The target is the UPF0473 protein BPUM_2377 from Bacillus pumilus.

Target sequence: MEHGEKQITIVDDNGNEQLCEVLFTFESDHFNKSYVLYYPISEQDNEEIEIHASSFTPNENGEDGELEPIETDEEWDMIEETLNTFLDQEEEDEE

Starting antibody Fv, numbered sequentially along each chain: VH: EVTLKESGPALVKPTQTLTLTCTFSGFKLDNVITHLGWIRQPPGKALEWLANIASYDRKYYNPSLKNRLTISKDTSKNQVVLTMTNMDPVDTATYYCARDFGRRFDVWGQGTMVTVSS VL: DIQMTQSPSSLSASVGDRVTITCLASEDINKYLAWYQQKPGKAPKLLIYAADKLQSGVPSRFSGSGSGTDYTLTISSLQPEDFATYYCQQSYSFPLTFGGGTKVEIK

Backbone model:
Amino acid sequence: MEHGEKQITIVDDNGNEQLCEVLFTFESDHFNKSYVLYYPISEQDNEEIEIHASSFTPNENGEDGELEPIETDEEWDMIEETLNTFLDQEEEDEE
Amino acid sequence: EVTLKESGPALVKPTQTLTLTCTFSGFKLDNVITHLGWIRQPPGKALEWLANIASYDRKYYNPSLKNRLTISKDTSKNQVVLTMTNMDPVDTATYYCARDFGRRFDVWGQGTMVTVSS
Amino acid sequence: DIQMTQSPSSLSASVGDRVTITCLASEDINKYLAWYQQKPGKAPKLLIYAADKLQSGVPSRFSGSGSGTDYTLTISSLQPEDFATYYCQQSYSFPLTFGGGTKVEIK
Repeated sequence: MEHGEKQITIVDDNGNEQLCEVLFTFESDHFNKSYVLYYPISEQDNEEIEIHASSFTPNENGEDGELEPIETDEEWDMIEETLNTFLDQEEEDEE
Repeated sequence: EVTLKESGPALVKPTQTLTLTCTFSGFKLDNVITHLGWIRQPPGKALEWLANIASYDRKYYNPSLKNRLTISKDTSKNQVVLTMTNMDPVDTATYYCARDFGRRFDVWGQGTMVTVSS
Repeated sequence: DIQMTQSPSSLSASVGDRVTITCLASEDINKYLAWYQQKPGKAPKLLIYAADKLQSGVPSRFSGSGSGTDYTLTISSLQPEDFATYYCQQSYSFPLTFGGGTKVEIK
């Protein structure tokens, strides 16, 4: 899984734009949605980064739709499990 | 370095509300894989999970205590606050805050002993 | 809710002994299982996570195994600093639950 190659612009609750780097994306047939994990590019050199998640649905042109908030605890549980697997894989590769 | 420290009263009377604060440093609570949790341990007894708070205002409570617990955070102060109402002598315990990172409590505070007696 | 049954509740052992502690979950927890060590008057310390992964800084004499509902913590050669109480904890689903603890005492 590639890391840090794609950037997206996120609009926060105050309407401010923030450039973020995509950590990875994945799809869920169960929820019929796609998910993106990302962090602010300003944090790329920090010891600790704020990892965020949103959902989206690709449009008919194959382009990603607008990012939407995660709505359910079941989705959060899946997202955390997927991210934990991603982080565990990176630890094993570094050993 | 990740650190956490509990603060609050050592003695509480029955029926009073307990308020505990966890002050943390070295990590960001807004990371989706990170929770801050509260766990208690009565003297000589097992650990009991109380509550977790995470990003996006996600909150999880032990259902056996759910109407007594409130968890909140102030990220500007690196603090999480746990409130527990209607304290009883059976709630006498050491109270810990701990970081739940990737489904494990990997760093713990030293704990604070709370005695509930008249 | 997922119940965690830990056994034995206590054991006596000598330095150098191989010690095994078991933890039985009331339903499949898919290796979302952690082990903690706690010495008197101290906070718990994480030893093993994801059933079999060793936490950084933990001696290799500690190991975890298991799947489904049955999990085991093994100390291959008990050291003087290993006399403590050990807890398992499932992180598969909320509410998070701990086992009752296993006190390892000097013989």

All structures and effects on binding described here come from computation, not from experiment.

## Variant 1

Heavy-chain Asn31 hydrogen-bonds to the backbone of target Ile49, and heavy-chain Arg103 pairs with target Asp77. Light-chain Tyr32 hydrogen-bonds to target Glu81, while light-chain Lys53 grazes target Asp88. What follows from heavy-chain Asn31Leu and Arg103Asn with light-chain Tyr32Asn and Lys53Arg?

Predicted binding is greatly reduced relative to the starting design, our reference. No reliable pose emerges to explain why.

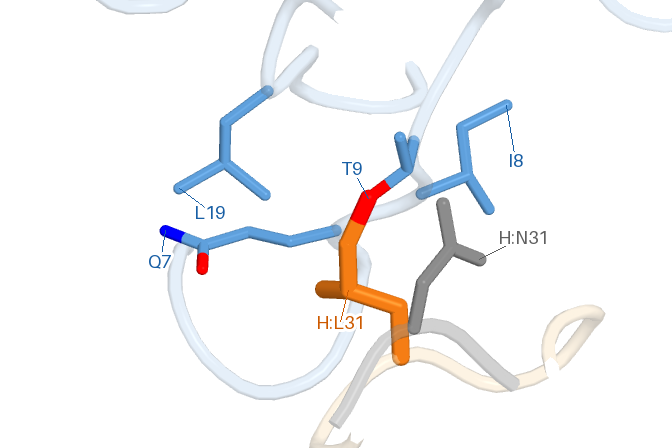
Heavy-chain Asn31Leu (old side chain gray, new orange) with target Gln7, Ile8, Thr9 and Leu19 (blue), the old binder overlaid on the new pose. These views use one predicted model apiece and draw its polar contacts as dashes; the text goes by what most predictions agree on, which may be fewer bonds.

## Variant 2

Heavy-chain Gly26 hardly reaches target Glu48. Does Gly26Tyr make a difference?

Predicted binding is essentially unchanged, and the reference stays. Tyrosine also only brushes Glu48, suggesting a peripheral position.

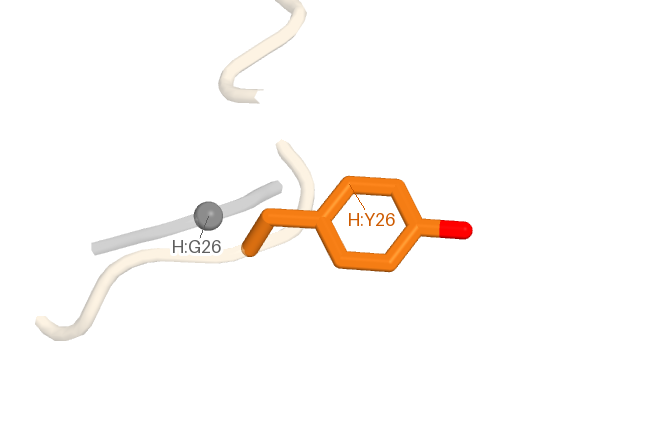
Heavy-chain Gly26Tyr, with no target residue near enough to draw.

## Variant 3

Heavy-chain Lys28 forms a salt bridge with target Glu43, and heavy-chain Ile33 rests against target Leu83 and Asn84. What if heavy-chain Lys28Ser and Ile33Pro join heavy-chain Arg103Tyr and light-chain Tyr32Leu, which replace the partners of target Asp77 and Glu81?

The set is predicted to be strongly deleterious. Proline might distort CDR-H1, but without a dependable pose the cause remains open.

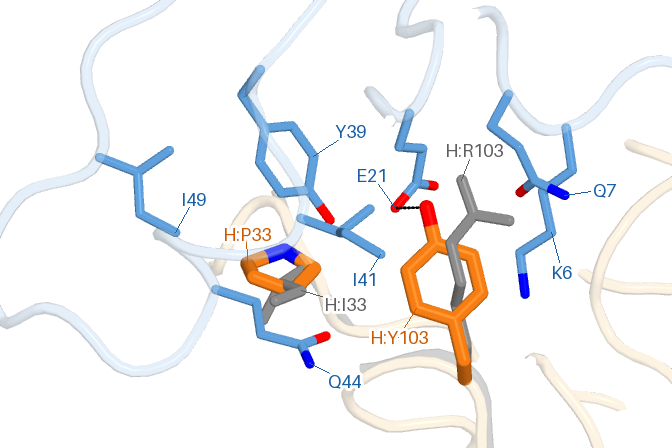
Heavy-chain Arg103Tyr and Ile33Pro with target residues including Tyr39, Ile41 and Ile49, the old binder overlaid on the new pose.

## Variant 4

Heavy-chain Val32 pairs backbone to backbone with target Ile51 and, like heavy-chain Tyr56, touches target His52 and Trp76. How do heavy-chain Val32Ile and Tyr56Gly fare alongside Lys28Ser and Ile33Gly?

This variant is far inferior by the score. The pose shifts, and although heavy-chain Ile32 reaches more of the target, Gly33 gives up the packing against target Leu83 and Asn84. That loss may matter, but it is not isolated.

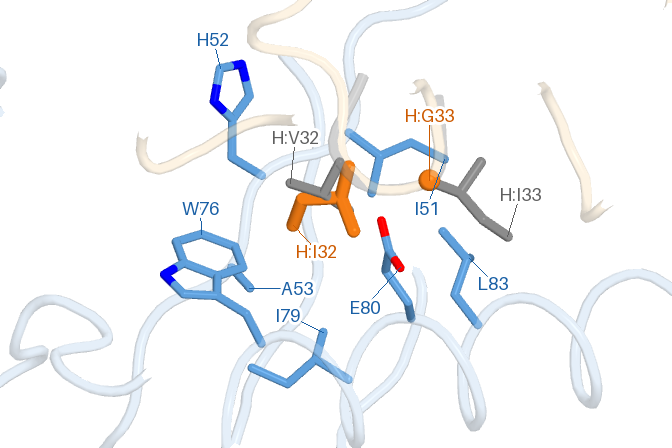
Heavy-chain Val32Ile and Ile33Gly with target residues including Ile51, Trp76, Glu80 and Leu83.

## Variant 5

Heavy-chain Ile33 touches target Leu83 and Asn84, whereas light-chain Asp52 has no lasting contact. What do heavy-chain Ile33Leu and light-chain Asp52Ser do?

Predicted binding is probably reduced. Leucine keeps only the Leu83 contact, and salt bridges are both gained and lost elsewhere, leaving no clear explanation.

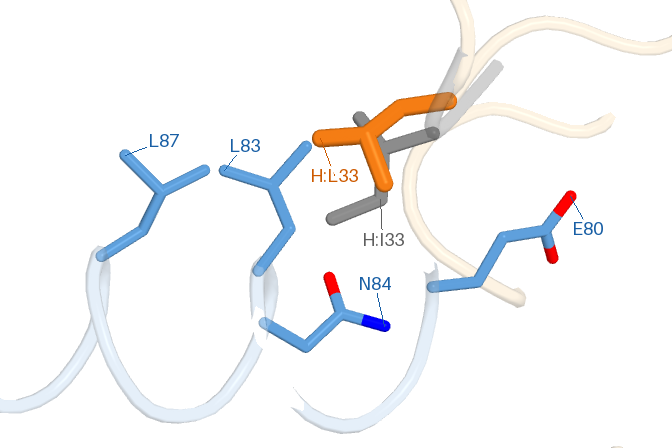
Heavy-chain Ile33Leu with target Glu80, Leu83, Asn84 and Leu87.

## Variant 6

Heavy-chain Gly102 skims target Asn84, and heavy-chain Thr34 has no steady partner. What happens when heavy-chain Gly102Arg and Thr34Ile accompany Lys28Ser and Tyr56Gly, which replace the partners of target Glu43 and His52?

Predicted binding is improved, and all four mutations enter the new reference. From CDR-H3, Arg102 engages a target helix, hydrogen-bonding to Asn84, lying against Leu87 and forming salt bridges with Asp88 and Glu91. Heavy-chain Ser28 hydrogen-bonds to target Glu50, while the other two new residues make only glancing contact. A long, positive side chain suits this acidic helix and plausibly contributes, though it is not tested alone.

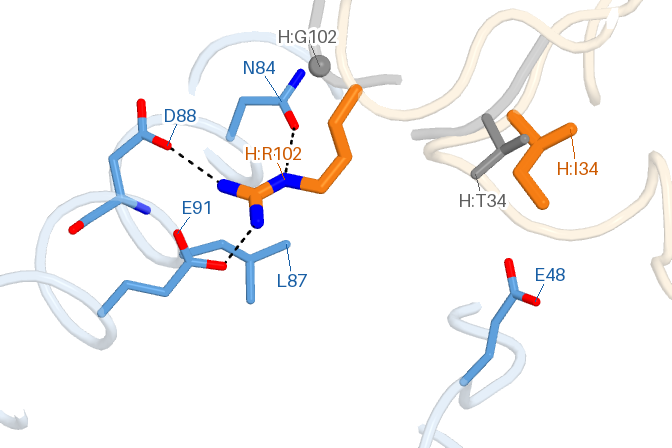
Heavy-chain Gly102Arg and Thr34Ile with target Glu48, Asn84, Leu87, Asp88 and Glu91.

## Variant 7

Heavy-chain Ser28 and Val32 hydrogen-bond to target Glu50 and Ile51 respectively, while heavy-chain His35 and Arg58 share target Glu80. What comes of heavy-chain Ser28Ile, Val32Trp, His35Arg and Arg58Lys?

Together they are predicted to weaken binding greatly. The pose is uncertain, so crowding by the larger side chains is only a guess.

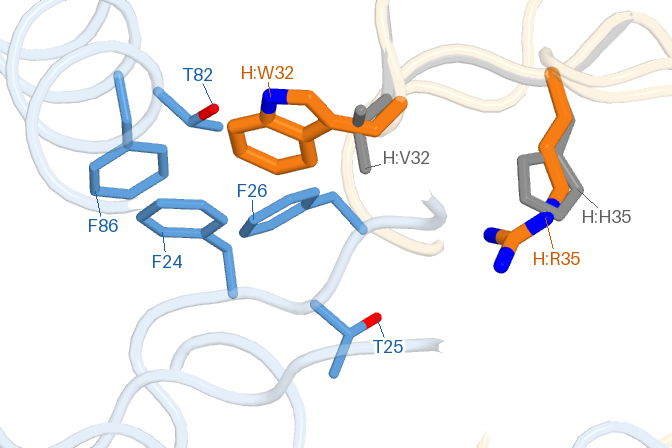
Heavy-chain Val32Trp and His35Arg with target residues including Phe24, Phe26 and Phe86, the old binder overlaid on the new pose.

## Variant 8

Heavy-chain Gly56 grazes target Trp76, and heavy-chain Arg102 pairs with target Asp88 and Glu91. How does Gly56Phe with Arg102Gln compare?

Predicted binding is sharply reduced. Phenylalanine contacts target Glu71, Thr72, Asp73 and Trp76, but glutamine retains only target Leu87. The lost salt bridges probably contribute, as may the loss of heavy-chain Val32's backbone hydrogen bond.

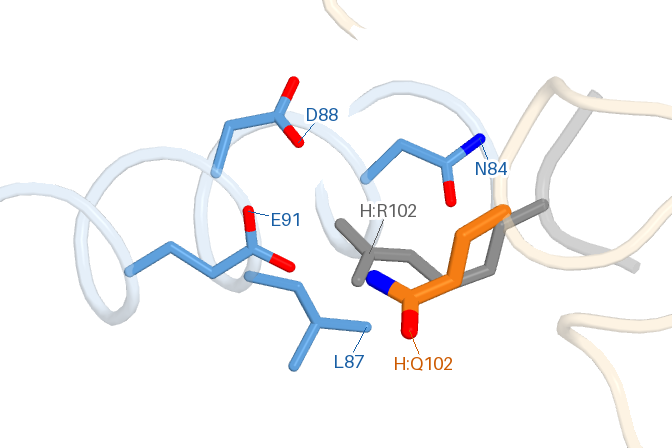
Heavy-chain Arg102Gln with target Asn84, Leu87, Asp88 and Glu91.

## Variant 9

In CDR-H2, heavy-chain Arg58 lies against target Trp76 and forms a salt bridge with target Glu80. What does Arg58Trp do alone?

It is predicted to be strongly deleterious. Tryptophan covers target Glu71, Thr72, Asp73 and Trp76 but cannot supply a charge. On this acidic surface, added packing apparently does not replace the salt bridge.

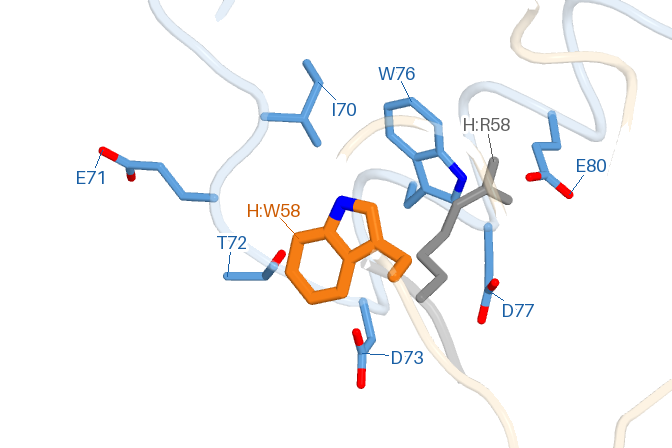
Heavy-chain Arg58Trp with target residues including Asp73, Trp76 and Glu80.

## Variant 10

Heavy-chain Gly56 and Phe101 lightly touch target Trp76 and Glu48 respectively. Where do Gly56Phe and Phe101His lead?

The variant is inferior by the score. The new phenylalanine settles against Trp76, and histidine still only brushes Glu48. Heavy-chain Val32, Ile33 and His35 lose packing along the target helix, which may outweigh the gain.

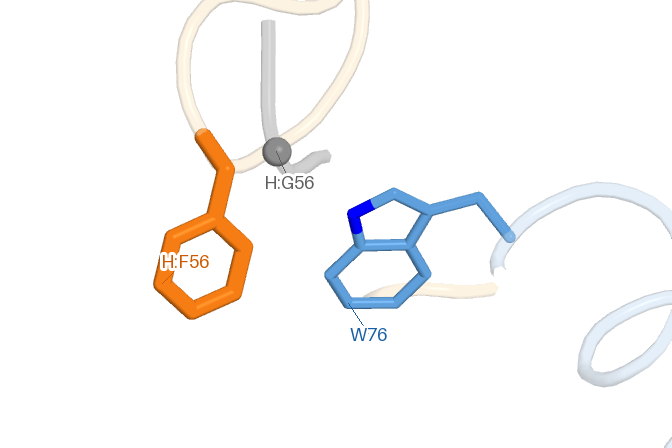
Heavy-chain Gly56Phe with target Trp76.

## Variant 11

Heavy-chain Asn31 now hydrogen-bonds to the target backbone at Ile49 and Ile51. What should we expect of Asn31Lys?

This mutation is predicted to weaken binding greatly. Lysine finds target Asp13 in a shifted pose, and heavy-chain Ile33 replaces Val32 as the backbone partner of target Ile51. Asparagine's short amide, able to donate and accept hydrogen bonds, probably holds the loop in register.

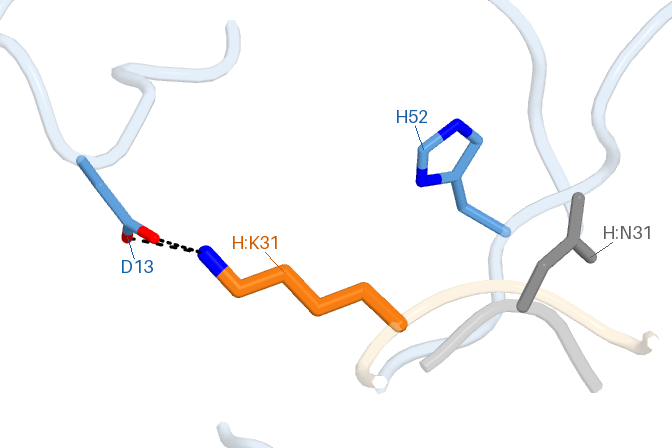
Heavy-chain Asn31Lys with target Asp13 and His52, the old binder overlaid on the new pose.

## Variant 12

Heavy-chain Asn31 holds the target backbone, heavy-chain Arg58 pairs with target Glu80, and heavy-chain Ile34 and Phe101 skim target Glu48. What about Asn31Leu, Ile34Met, Arg58Trp and Phe101Arg together?

Predicted binding is greatly reduced, with no trustworthy pose. The result fits the earlier single mutations at heavy-chain positions 31 and 58, but the blame cannot be divided.

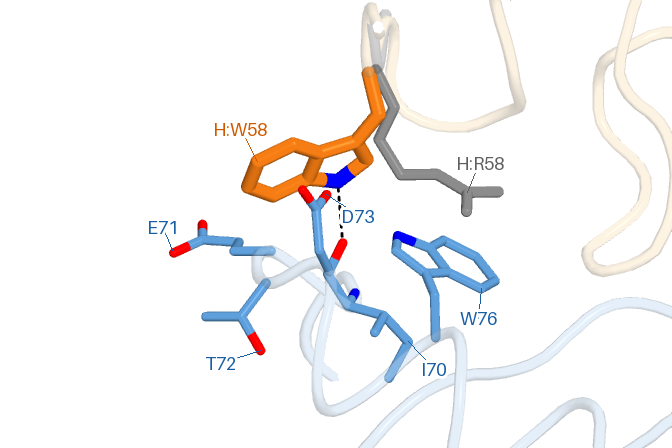
Heavy-chain Arg58Trp with target residues including Glu71, Asp73 and Trp76, the old binder overlaid on the new pose.

## Variant 13

Heavy-chain Ser55 just reaches target Trp76. How does Ser55Val fare?

It is predicted to be slightly beneficial and joins the reference. Valine rests against Trp76, and heavy-chain Arg58 adds a salt bridge to target Asp77. A small nonpolar group likely suits the indole ring better than a hydroxyl does.

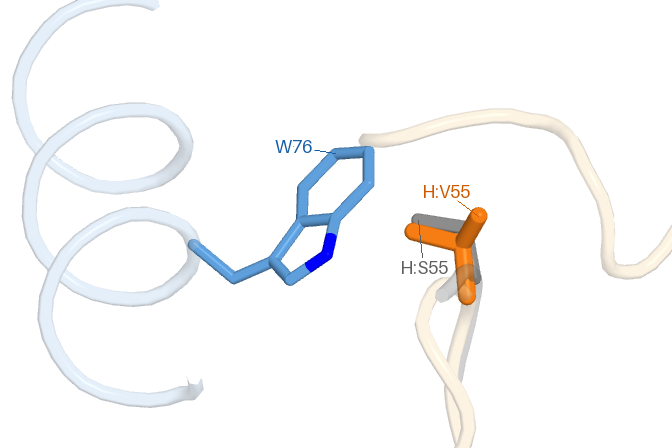
Heavy-chain Ser55Val with target Trp76.

## Variant 14

Heavy-chain Ile33 now contacts target Leu83, while heavy-chain Asp100 has no stable target contact. What results from Ile33Leu with Asp100Asn?

Predicted binding is slightly improved, and the reference takes both. Leucine spans target Leu83 and Leu87, and removing a negative charge may help near an acidic target. Ile33Leu also appears in the probably inferior variant 5, so context or the accompanying mutation seems to matter.

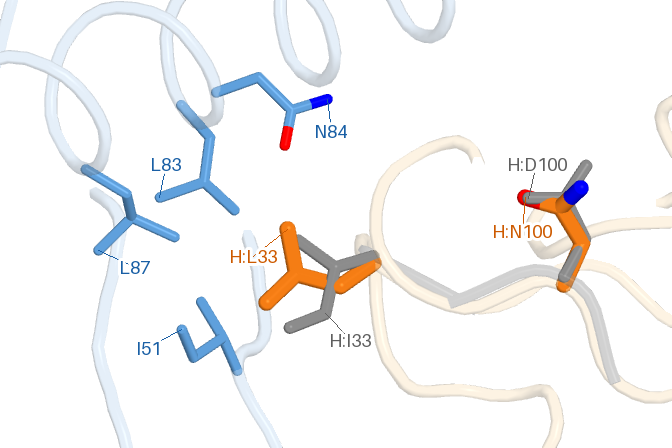
Heavy-chain Ile33Leu and Asp100Asn with target Ile51, Leu83, Asn84 and Leu87.

## Variant 15

Heavy-chain Arg58 pairs with target Asp77 and Glu80, and heavy-chain Arg102 with target Asp88 and Glu91. What is the effect of Arg58Tyr with Arg102Tyr?

By the score, the pair is far inferior. The tyrosines touch the helix and hydrogen-bond to target Glu80 and Asp88, yet the salt bridges disappear. Charge appears to matter beyond hydrogen bonding.

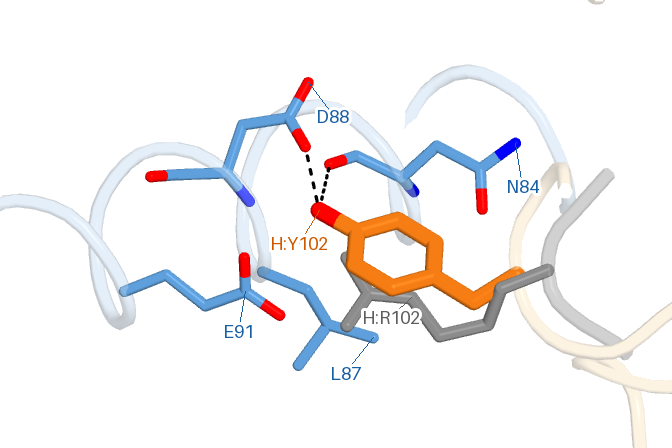
Heavy-chain Arg102Tyr with target Asn84, Leu87, Asp88 and Glu91.

## Variant 16

Heavy-chain Val55 sits against target Trp76. What does Val55Trp bring?

Predicted binding is greatly reduced. Tryptophan also reaches target His52 and Ala53, but heavy-chain Asn31 loses its hydrogen bond to target Ile51. The bulky ring probably disturbs neighboring contacts.

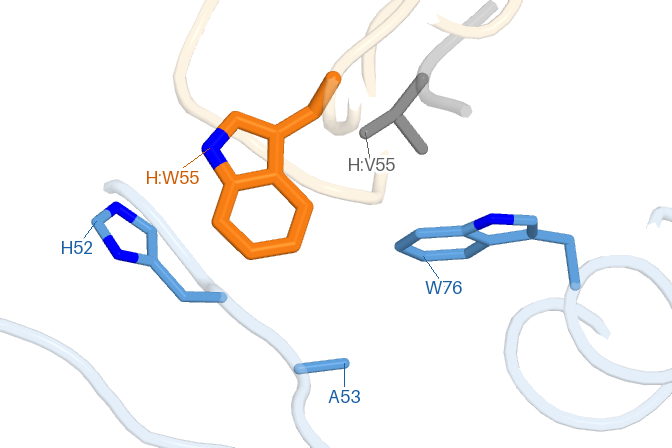
Heavy-chain Val55Trp with target His52, Ala53 and Trp76.

## What the target wants

Variant 14 is the best overall, far superior to the start by the score and with a confidently predicted interface. It carries heavy-chain Lys28Ser, Ile33Leu, Thr34Ile, Ser55Val, Tyr56Gly, Asp100Asn and Gly102Arg.

Final sequence: VH: EVTLKESGPALVKPTQTLTLTCTFSGFSLDNVLIHLGWIRQPPGKALEWLANIAVGDRKYYNPSLKNRLTISKDTSKNQVVLTMTNMDPVDTATYYCARNFRRRFDVWGQGTMVTVSS VL: DIQMTQSPSSLSASVGDRVTITCLASEDINKYLAWYQQKPGKAPKLLIYAADKLQSGVPSRFSGSGSGTDYTLTISSLQPEDFATYYCQQSYSFPLTFGGGTKVEIK

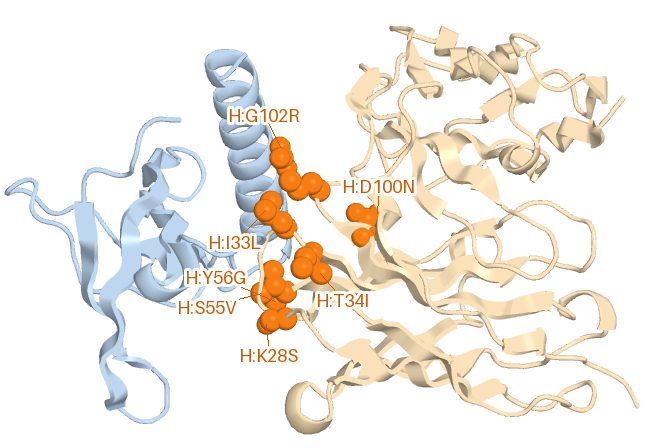
The final complex, with the target pale blue, the binder pale orange and mutated side chains as orange spheres.

The predictions favor arginines at heavy-chain positions 58 and 102, facing the target's acidic helix from Asp77 to Glu91, with heavy-chain His35 and Tyr60 adding hydrogen bonds. They favor heavy-chain Asn31 and Val32 against the target backbone at Ile49 and Ile51. Modest aliphatic side chains complete the modelled fit, with heavy-chain Val55 on target Trp76 and heavy-chain Leu33 on target Leu83 and Leu87.

On the heavy chain, they disfavor neutral replacements for those arginines, lysine at 31, tryptophan at 55 and, less certainly, phenylalanine at 56. Extra packing is not expected to pay when it costs these salt bridges or backbone hydrogen bonds.